Problems in Binder Design: The MraZ Helix-and-Strand Site

The most distinctive residue of this site is a tyrosine on a target helix, a flat aromatic ring that also carries a polar hydroxyl. A binder can meet it with grease, with a hydrogen bond, or with both. The target is the transcriptional regulator MraZ from Akkermansiaceae, possibly one domain of it, and the binder is an 80-residue miniprotein. The structures and the outcomes below are all computed, so each effect on binding is a prediction and not a measurement.

Target sequence: MNSVSTVMFTGNVTHKLDPKSRVAIPANWRDAQGAMLWIIETRNEGYPILKCYTKESFEEMVNGVRSYAESRGFEPIQTNQYIGTIIGMSFQAEVSSQGKLLIPKPQRERMRLTDTAAIVGRGTYFEIWEPADFEATKTPEALAKLELDKVFGILS

Starting binder sequence: SSYADEMYDLMNQIAAKEREMEENGSSEESERELRELVRELEHLIREDKETGFELLFEFMAEKGPEFAEIAAWLIIDVLP

That tyrosine is the target's Y82. In the starting model, the binder's F57 and M60, both on helix 3, rest against it. Nearby, the binder's F53 covers the target's Y68, and E50 forms a salt bridge with the target's R72. Binder helix 4 lays A72, W73, I75, I76 and L79 across a largely nonpolar surface that includes the target's V65, I86 and M89. Binder helix 2 faces a more polar edge, where E31 pairs with the target's R43 and R39 lies against the target's E45. Each design below mutates the parent, meaning the best design so far.

1. Problem: R39E + E54M reverses a charge on binder helix 2 and removes one on helix 3. What happens to binding? Solution: The pair is predicted to impair binding, and the parent stays. R39 lies against the target's E45, with the like-charged K145 also close; E54 only grazes F74. Neither new side chain is placed with confidence. An acid at 39 probably suits acidic E45 poorly, but the two mutations cannot be separated.

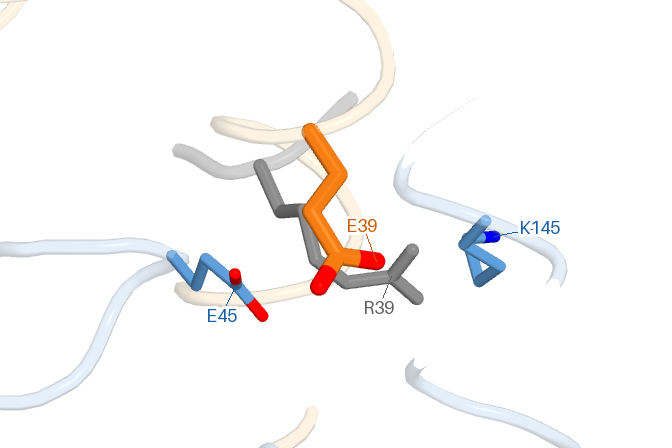
Close-up of R39E, with the old side chain in gray, the new one in orange and the target's E45 and K145 in blue. In every panel, a dashed line is a polar contact in that particular model; a bond that most other predictions lack is treated as absent in the text.

2. Problem: A72L enlarges a small nonpolar residue on binder helix 4. Does the extra bulk matter? Solution: It is predicted to be harmless but no better, so A72 stays. Alanine touches the target's M89; leucine reaches T85 and I86 as well, and the neighbouring W73 gains contacts with E41 and T42. The contacts do not explain why this wider reach brings no gain.

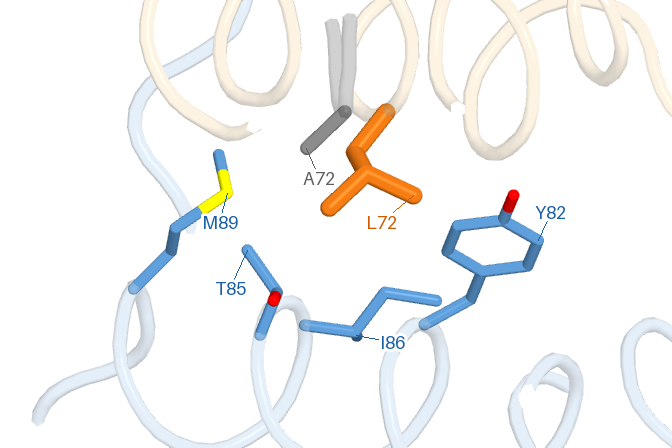
A72L beside the target's Y82, T85, I86 and M89.

3. Problem: E50D shortens an acidic side chain on binder helix 3 and keeps its charge. Is the shorter acid as good? Solution: The modelled interaction gets stronger, and D50 joins the parent. E50 makes a salt bridge with the target's R72. D50 still lies against R72 and now hydrogen-bonds to Y68. The shorter acid may simply fit better between these two partners.

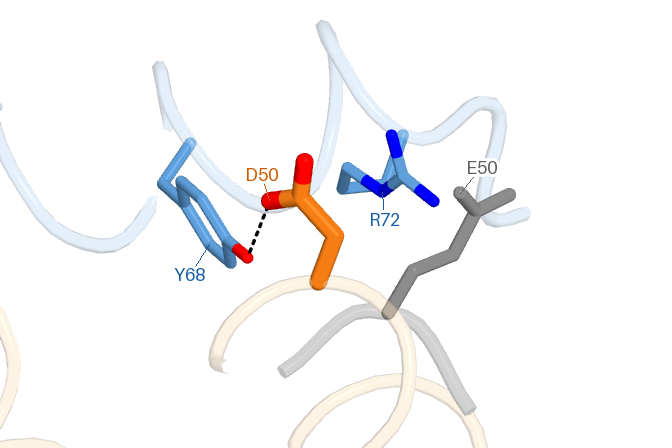
E50D, shown with the target's Y68 and R72.

4. Problem: E31V replaces an acid on binder helix 2 with a nonpolar residue. Can the site do without the charge? Solution: The predicted effect is negative, and E31 is kept. Glutamate pairs with the target's R43, whereas valine has no confidently modelled position. The likely reason is that valine offers nothing to answer the arginine's positive charge.

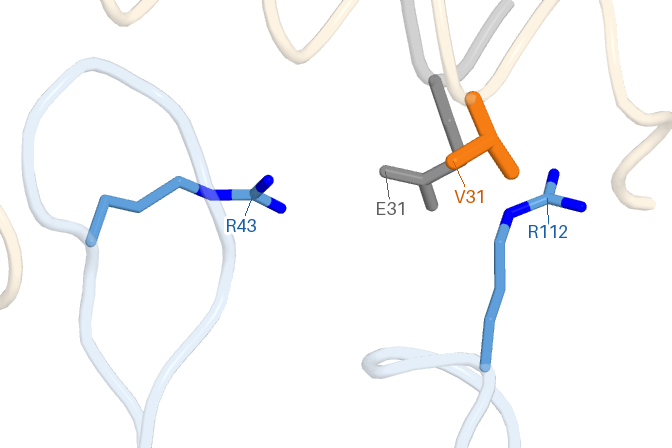
E31V near the target's R43 and R112.

5. Problem: A72Q returns to position 72 on binder helix 4, this time with a polar side chain. How does it compare with alanine? Solution: This design is predicted to be harmful, so A72 remains. Alanine's contact with the target's M89 gives way to a glutamine that the model cannot place reliably. Since leucine is tolerated here, polarity rather than size seems the likelier problem beside M89.

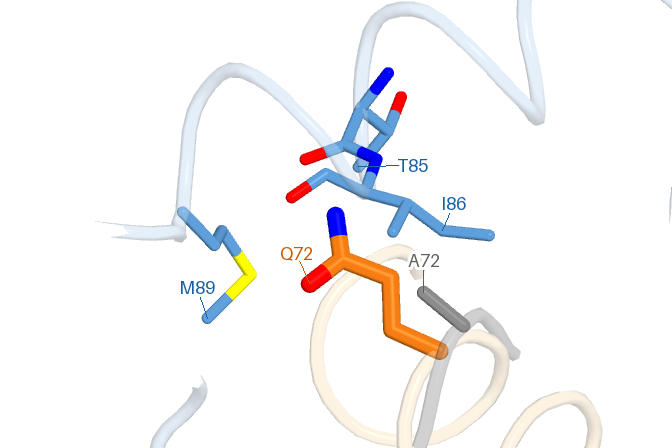
A72Q and the target's T85, I86 and M89.

6. Problem: I75L swaps one branched nonpolar residue for another on binder helix 4. Does the shape count? Solution: No change is predicted, and the parent keeps I75. Isoleucine rests on the target's V65, while leucine turns to Y82. Elsewhere, the binder's E54 gains contact with F74 and A71 with Y82. Both side chains are nonpolar and alike in size, which fits the even result.

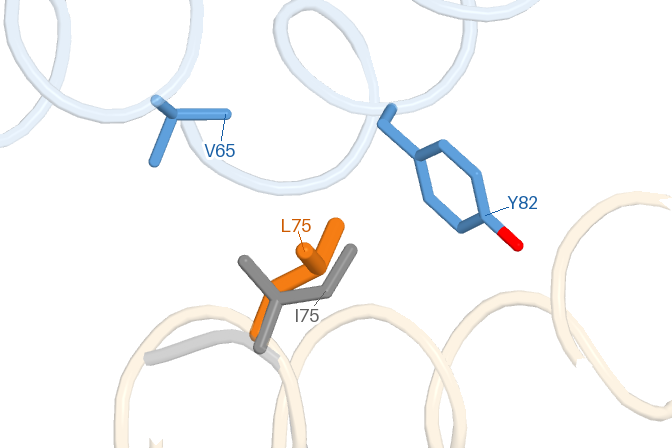
I75L with the target's V65 and Y82 drawn.

7. Problem: P80Q puts a polar side chain at the binder's C-terminal end, just past helix 4. What can it do there? Solution: It is predicted to improve binding, and Q80 is carried forward. Proline has no steady contact with the target; glutamine hydrogen-bonds to Y53 and lies against Y53, M61 and Y125. The binder's H43 also gains a hydrogen bond to E45. Three contacts disappear: E31's salt bridge with R43, the hydrogen bond from F57's backbone to Y82, and I76's packing on I40. The new polar and packing contacts presumably outweigh them.

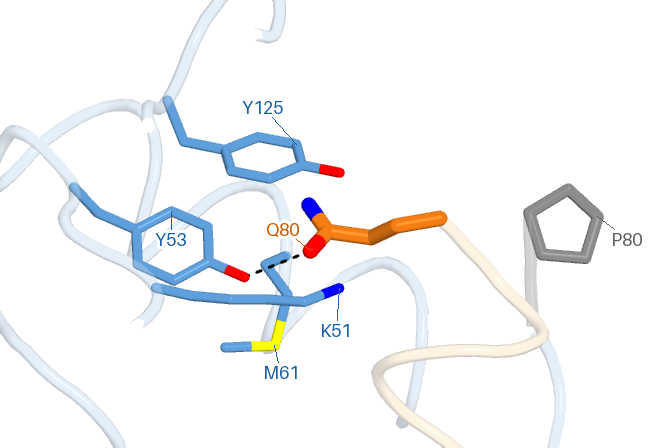
P80Q among the target's K51, Y53, M61 and Y125.

8. Problem: M60Q exchanges a nonpolar side chain for a polar one on binder helix 3, facing the target's tyrosine. Which suits it better? Solution: The modelled interaction gets stronger with glutamine, and Q60 enters the parent. Methionine only packs on Y82; glutamine keeps that packing and adds a hydrogen bond. A plausible reason is that it answers both the ring and its polar hydroxyl. The binder's E54 also touches F74.

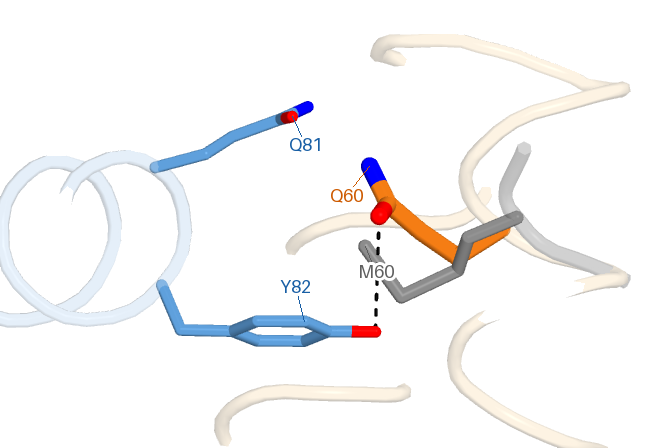
M60Q next to the target's Q81 and Y82.

9. Problem: F57Y adds one hydroxyl to an aromatic ring on binder helix 3. Is so small an addition tolerated? Solution: It is predicted to be severely harmful, and F57 stays. Phenylalanine packs on the target's F74 and Y82. Tyrosine keeps Y82, where its backbone also hydrogen-bonds, and trades F74 for Q78. The binder's Q60 loses its hydrogen bond to Y82, and I76 its contact with T42. The hydroxyl may sit badly in a mostly nonpolar spot, though the contacts alone hardly account for so large a drop.

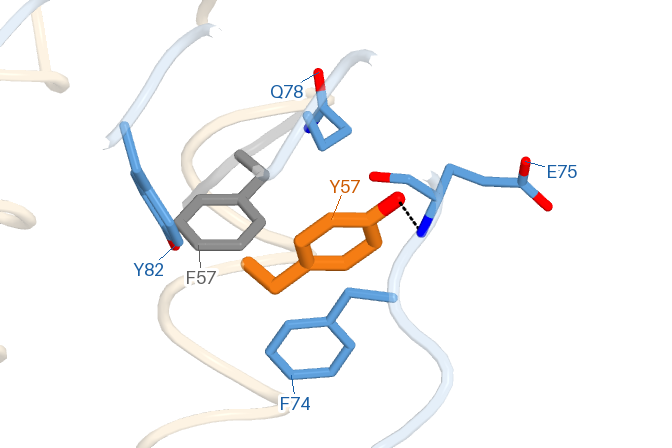
F57Y, with the target's F74, E75, Q78 and Y82.

10. Problem: D77E lengthens an acid near the end of binder helix 4 without altering its charge. Does reach matter? Solution: The predicted effect is positive, and E77 is adopted. Aspartate makes only slight contact with the target's R43, N44 and K51. Glutamate forms a salt bridge with K51, hydrogen-bonds to T42 and N44, and packs along all four residues. Its extra length probably brings the charge within range of the lysine, even with the like-charged E127 close by. V38 gains contact with R43, while E54 loses F74.

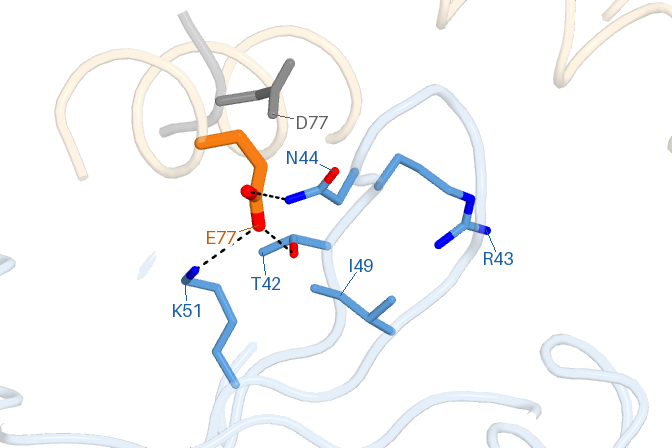
D77E and the target's T42, R43, N44, I49 and K51.

11. Problem: E54K reverses a charge on binder helix 3. What does the target make of it? Solution: It is predicted to be neutral, leaving E54 in the parent. Glutamate grazes the target's R72; lysine lies against F74 instead. A71 gains contact with Y82, and V38 loses R43. Position 54 sits lightly on the target either way, which may be why its charge matters little.

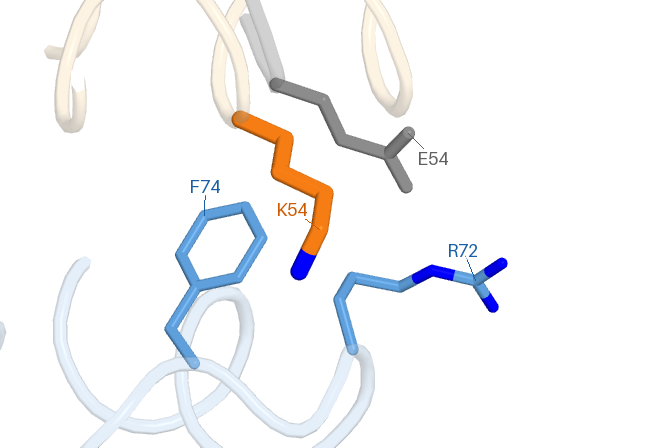
E54K by the target's R72 and F74.

12. Problem: L34M + R35Q changes two neighbours on binder helix 2, one nonpolar and one charged. What does the pair do? Solution: Together they are predicted to improve binding, and both are carried forward. L34 has no steady contact, and M34 only brushes the target's R43. R35 packs on G46 with the like-charged R112 close; the side chain of Q35 hydrogen-bonds to the backbone of E45 and packs on G46 and Y47. E31's salt bridge with R43 returns, V38 touches G46 and I75 reaches Y82. Losing a positive charge near R112 may help, but no design tests either mutation alone.

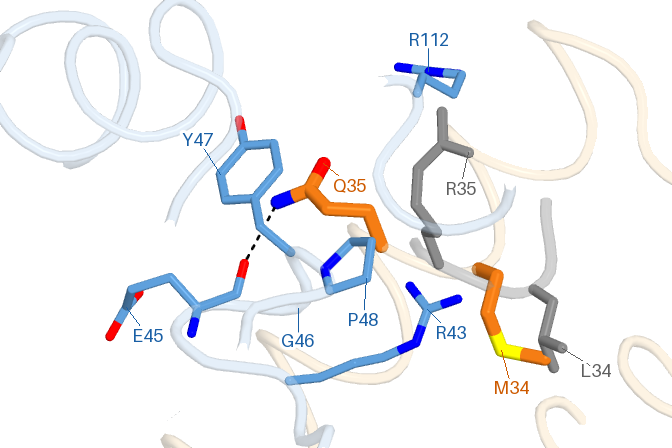
L34M and R35Q, with the target's R43, E45, G46, Y47, P48 and R112.

13. Problem: F53L removes an aromatic ring from binder helix 3. Is the ring needed? Solution: The design comes out level with the parent, which keeps F53. Both side chains pack on the target's Y68. Three contacts elsewhere vanish: E31 with R43, K49 with Y68, and Q60's hydrogen bond to Y82. Leucine is still large and nonpolar, which may be enough to cover Y68.

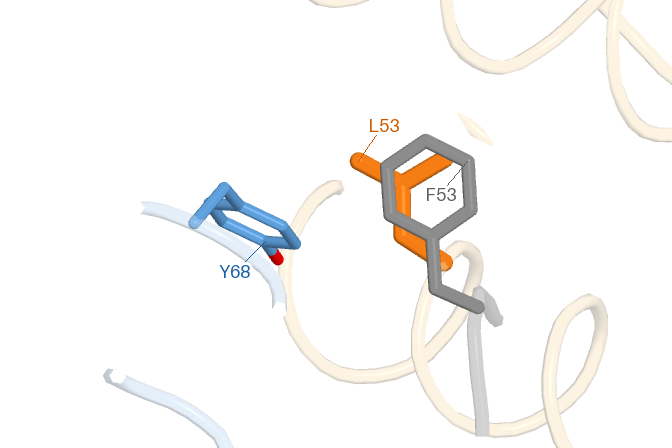
F53L against the target's Y68.

14. Problem: L56Y places a bulky aromatic on binder helix 3, near the target's tyrosine. Does more contact mean more binding? Solution: Not here: it is predicted to impair binding badly, and L56 stays. Leucine scarcely meets Y82, while tyrosine packs on it. F53 also gains A69 and F74, and D50's backbone gains a hydrogen bond to Y68. Against that, Q60 loses its hydrogen bond to Y82, H43 its contact with E45, and A72 its contact with M89. The larger ring may disturb its surroundings, but this is a tentative reading.

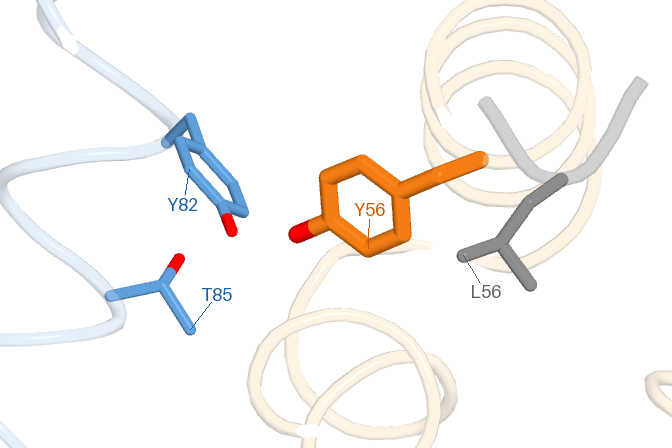
L56Y, drawn with the target's Y82 and T85.

15. Problem: D50P + F53A removes a charge and an aromatic ring from binder helix 3. How much do they carry between them? Solution: The modelled interaction gets weaker, and neither mutation is kept. D50 has both a salt bridge with the target's R72 and a hydrogen bond to Y68; P50 only grazes them. A53 still touches Y68, but K49 loses it, Q60 loses its hydrogen bond to Y82, and I75 leaves V65. Proline cannot replace the acid's charge, though the shared result does not show which mutation costs more.

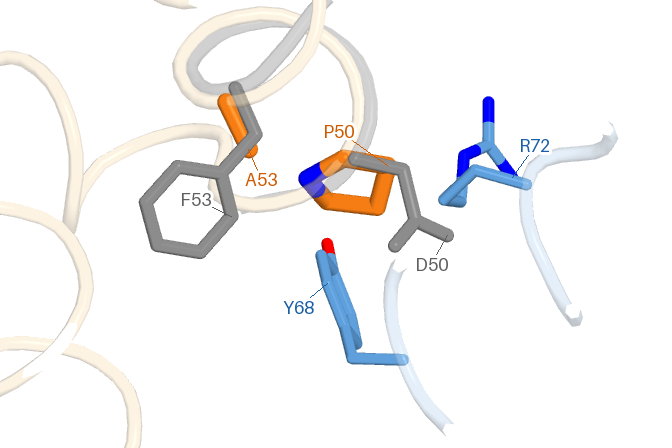
D50P and F53A near the target's Y68 and R72.

16. Problem: E36R + I76A reverses a charge on binder helix 2 and trims a nonpolar side chain on helix 4. What follows? Solution: The predicted effect is strongly negative, and the parent is unchanged. E36 has no steady contact, whereas I76 packs on the target's T42, K51, M61 and I86. Neither replacement is confidently placed. Lost nonpolar bulk at 76 is the likelier cause, but the pairing leaves this unproven.

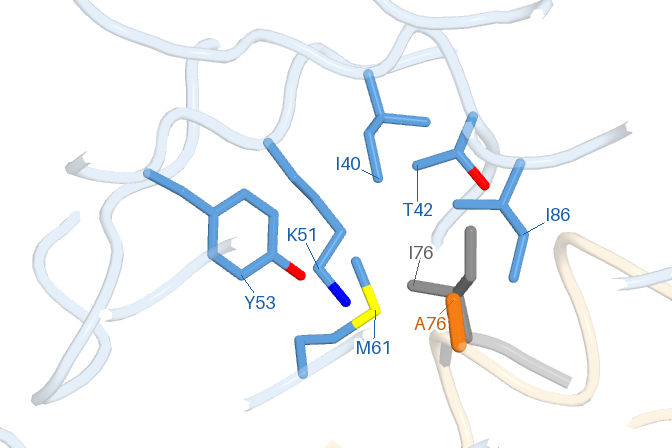
I76A with the target's I40, T42, K51, Y53, M61 and I86.

The best design overall is therefore the parent left by design 12, carrying L34M, R35Q, E50D, M60Q, D77E and P80Q. Its predicted binding is far better than the starting design's.

Final binder sequence: SSYADEMYDLMNQIAAKEREMEENGSSEESEREMQELVRELEHLIREDKDTGFELLFEFQAEKGPEFAEIAAWLIIEVLQ

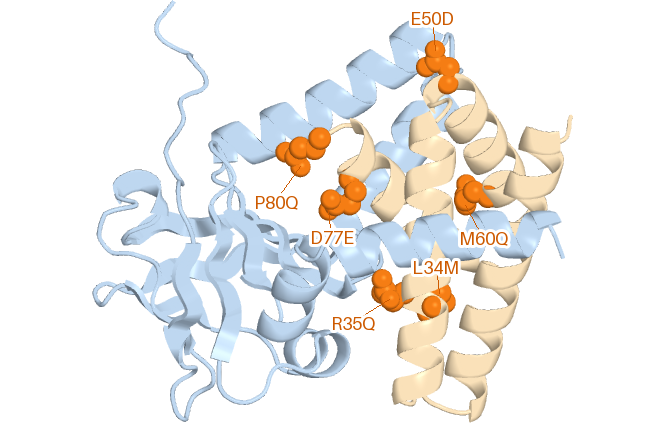
The whole final complex, with the target in pale blue, the binder in pale orange and the side chains that differ from the start as orange spheres.

What does this target want from a binder? The predictions favor a nonpolar core edged with well-matched polar groups. On binder helix 3, they favor phenylalanine at 57, without a hydroxyl, against the target's F74 and Y82, and a large nonpolar side chain at 53, phenylalanine or leucine, over Y68. Glutamine at 60 suits Y82 better than methionine, and leucine at 56 should not become tyrosine. At 50, a short acid facing Y68 and R72 is preferred to a longer one; proline fares poorly there, though only tested alongside F53A.

On binder helix 4, position 72 wants a nonpolar residue near M89, not glutamine, and 75 accepts isoleucine or leucine. Isoleucine at 76 looks worth keeping, with the doubt that its loss was tested beside E36R. Glutamate at 77 reaches K51 better than aspartate, and just beyond the helix, glutamine at 80 finds partners that proline does not.

On binder helix 2, an acid at 31 suits R43 better than valine, even though their salt bridge comes and goes between models. Glutamine at 35 is favored together with methionine at 34, and an acid at 39, near E45, is best avoided, a lesson blurred by its partner E54M. Above all, added contact is not a reliable guide by itself: A72L gains contacts without benefit, and L56Y gains them at a heavy predicted cost.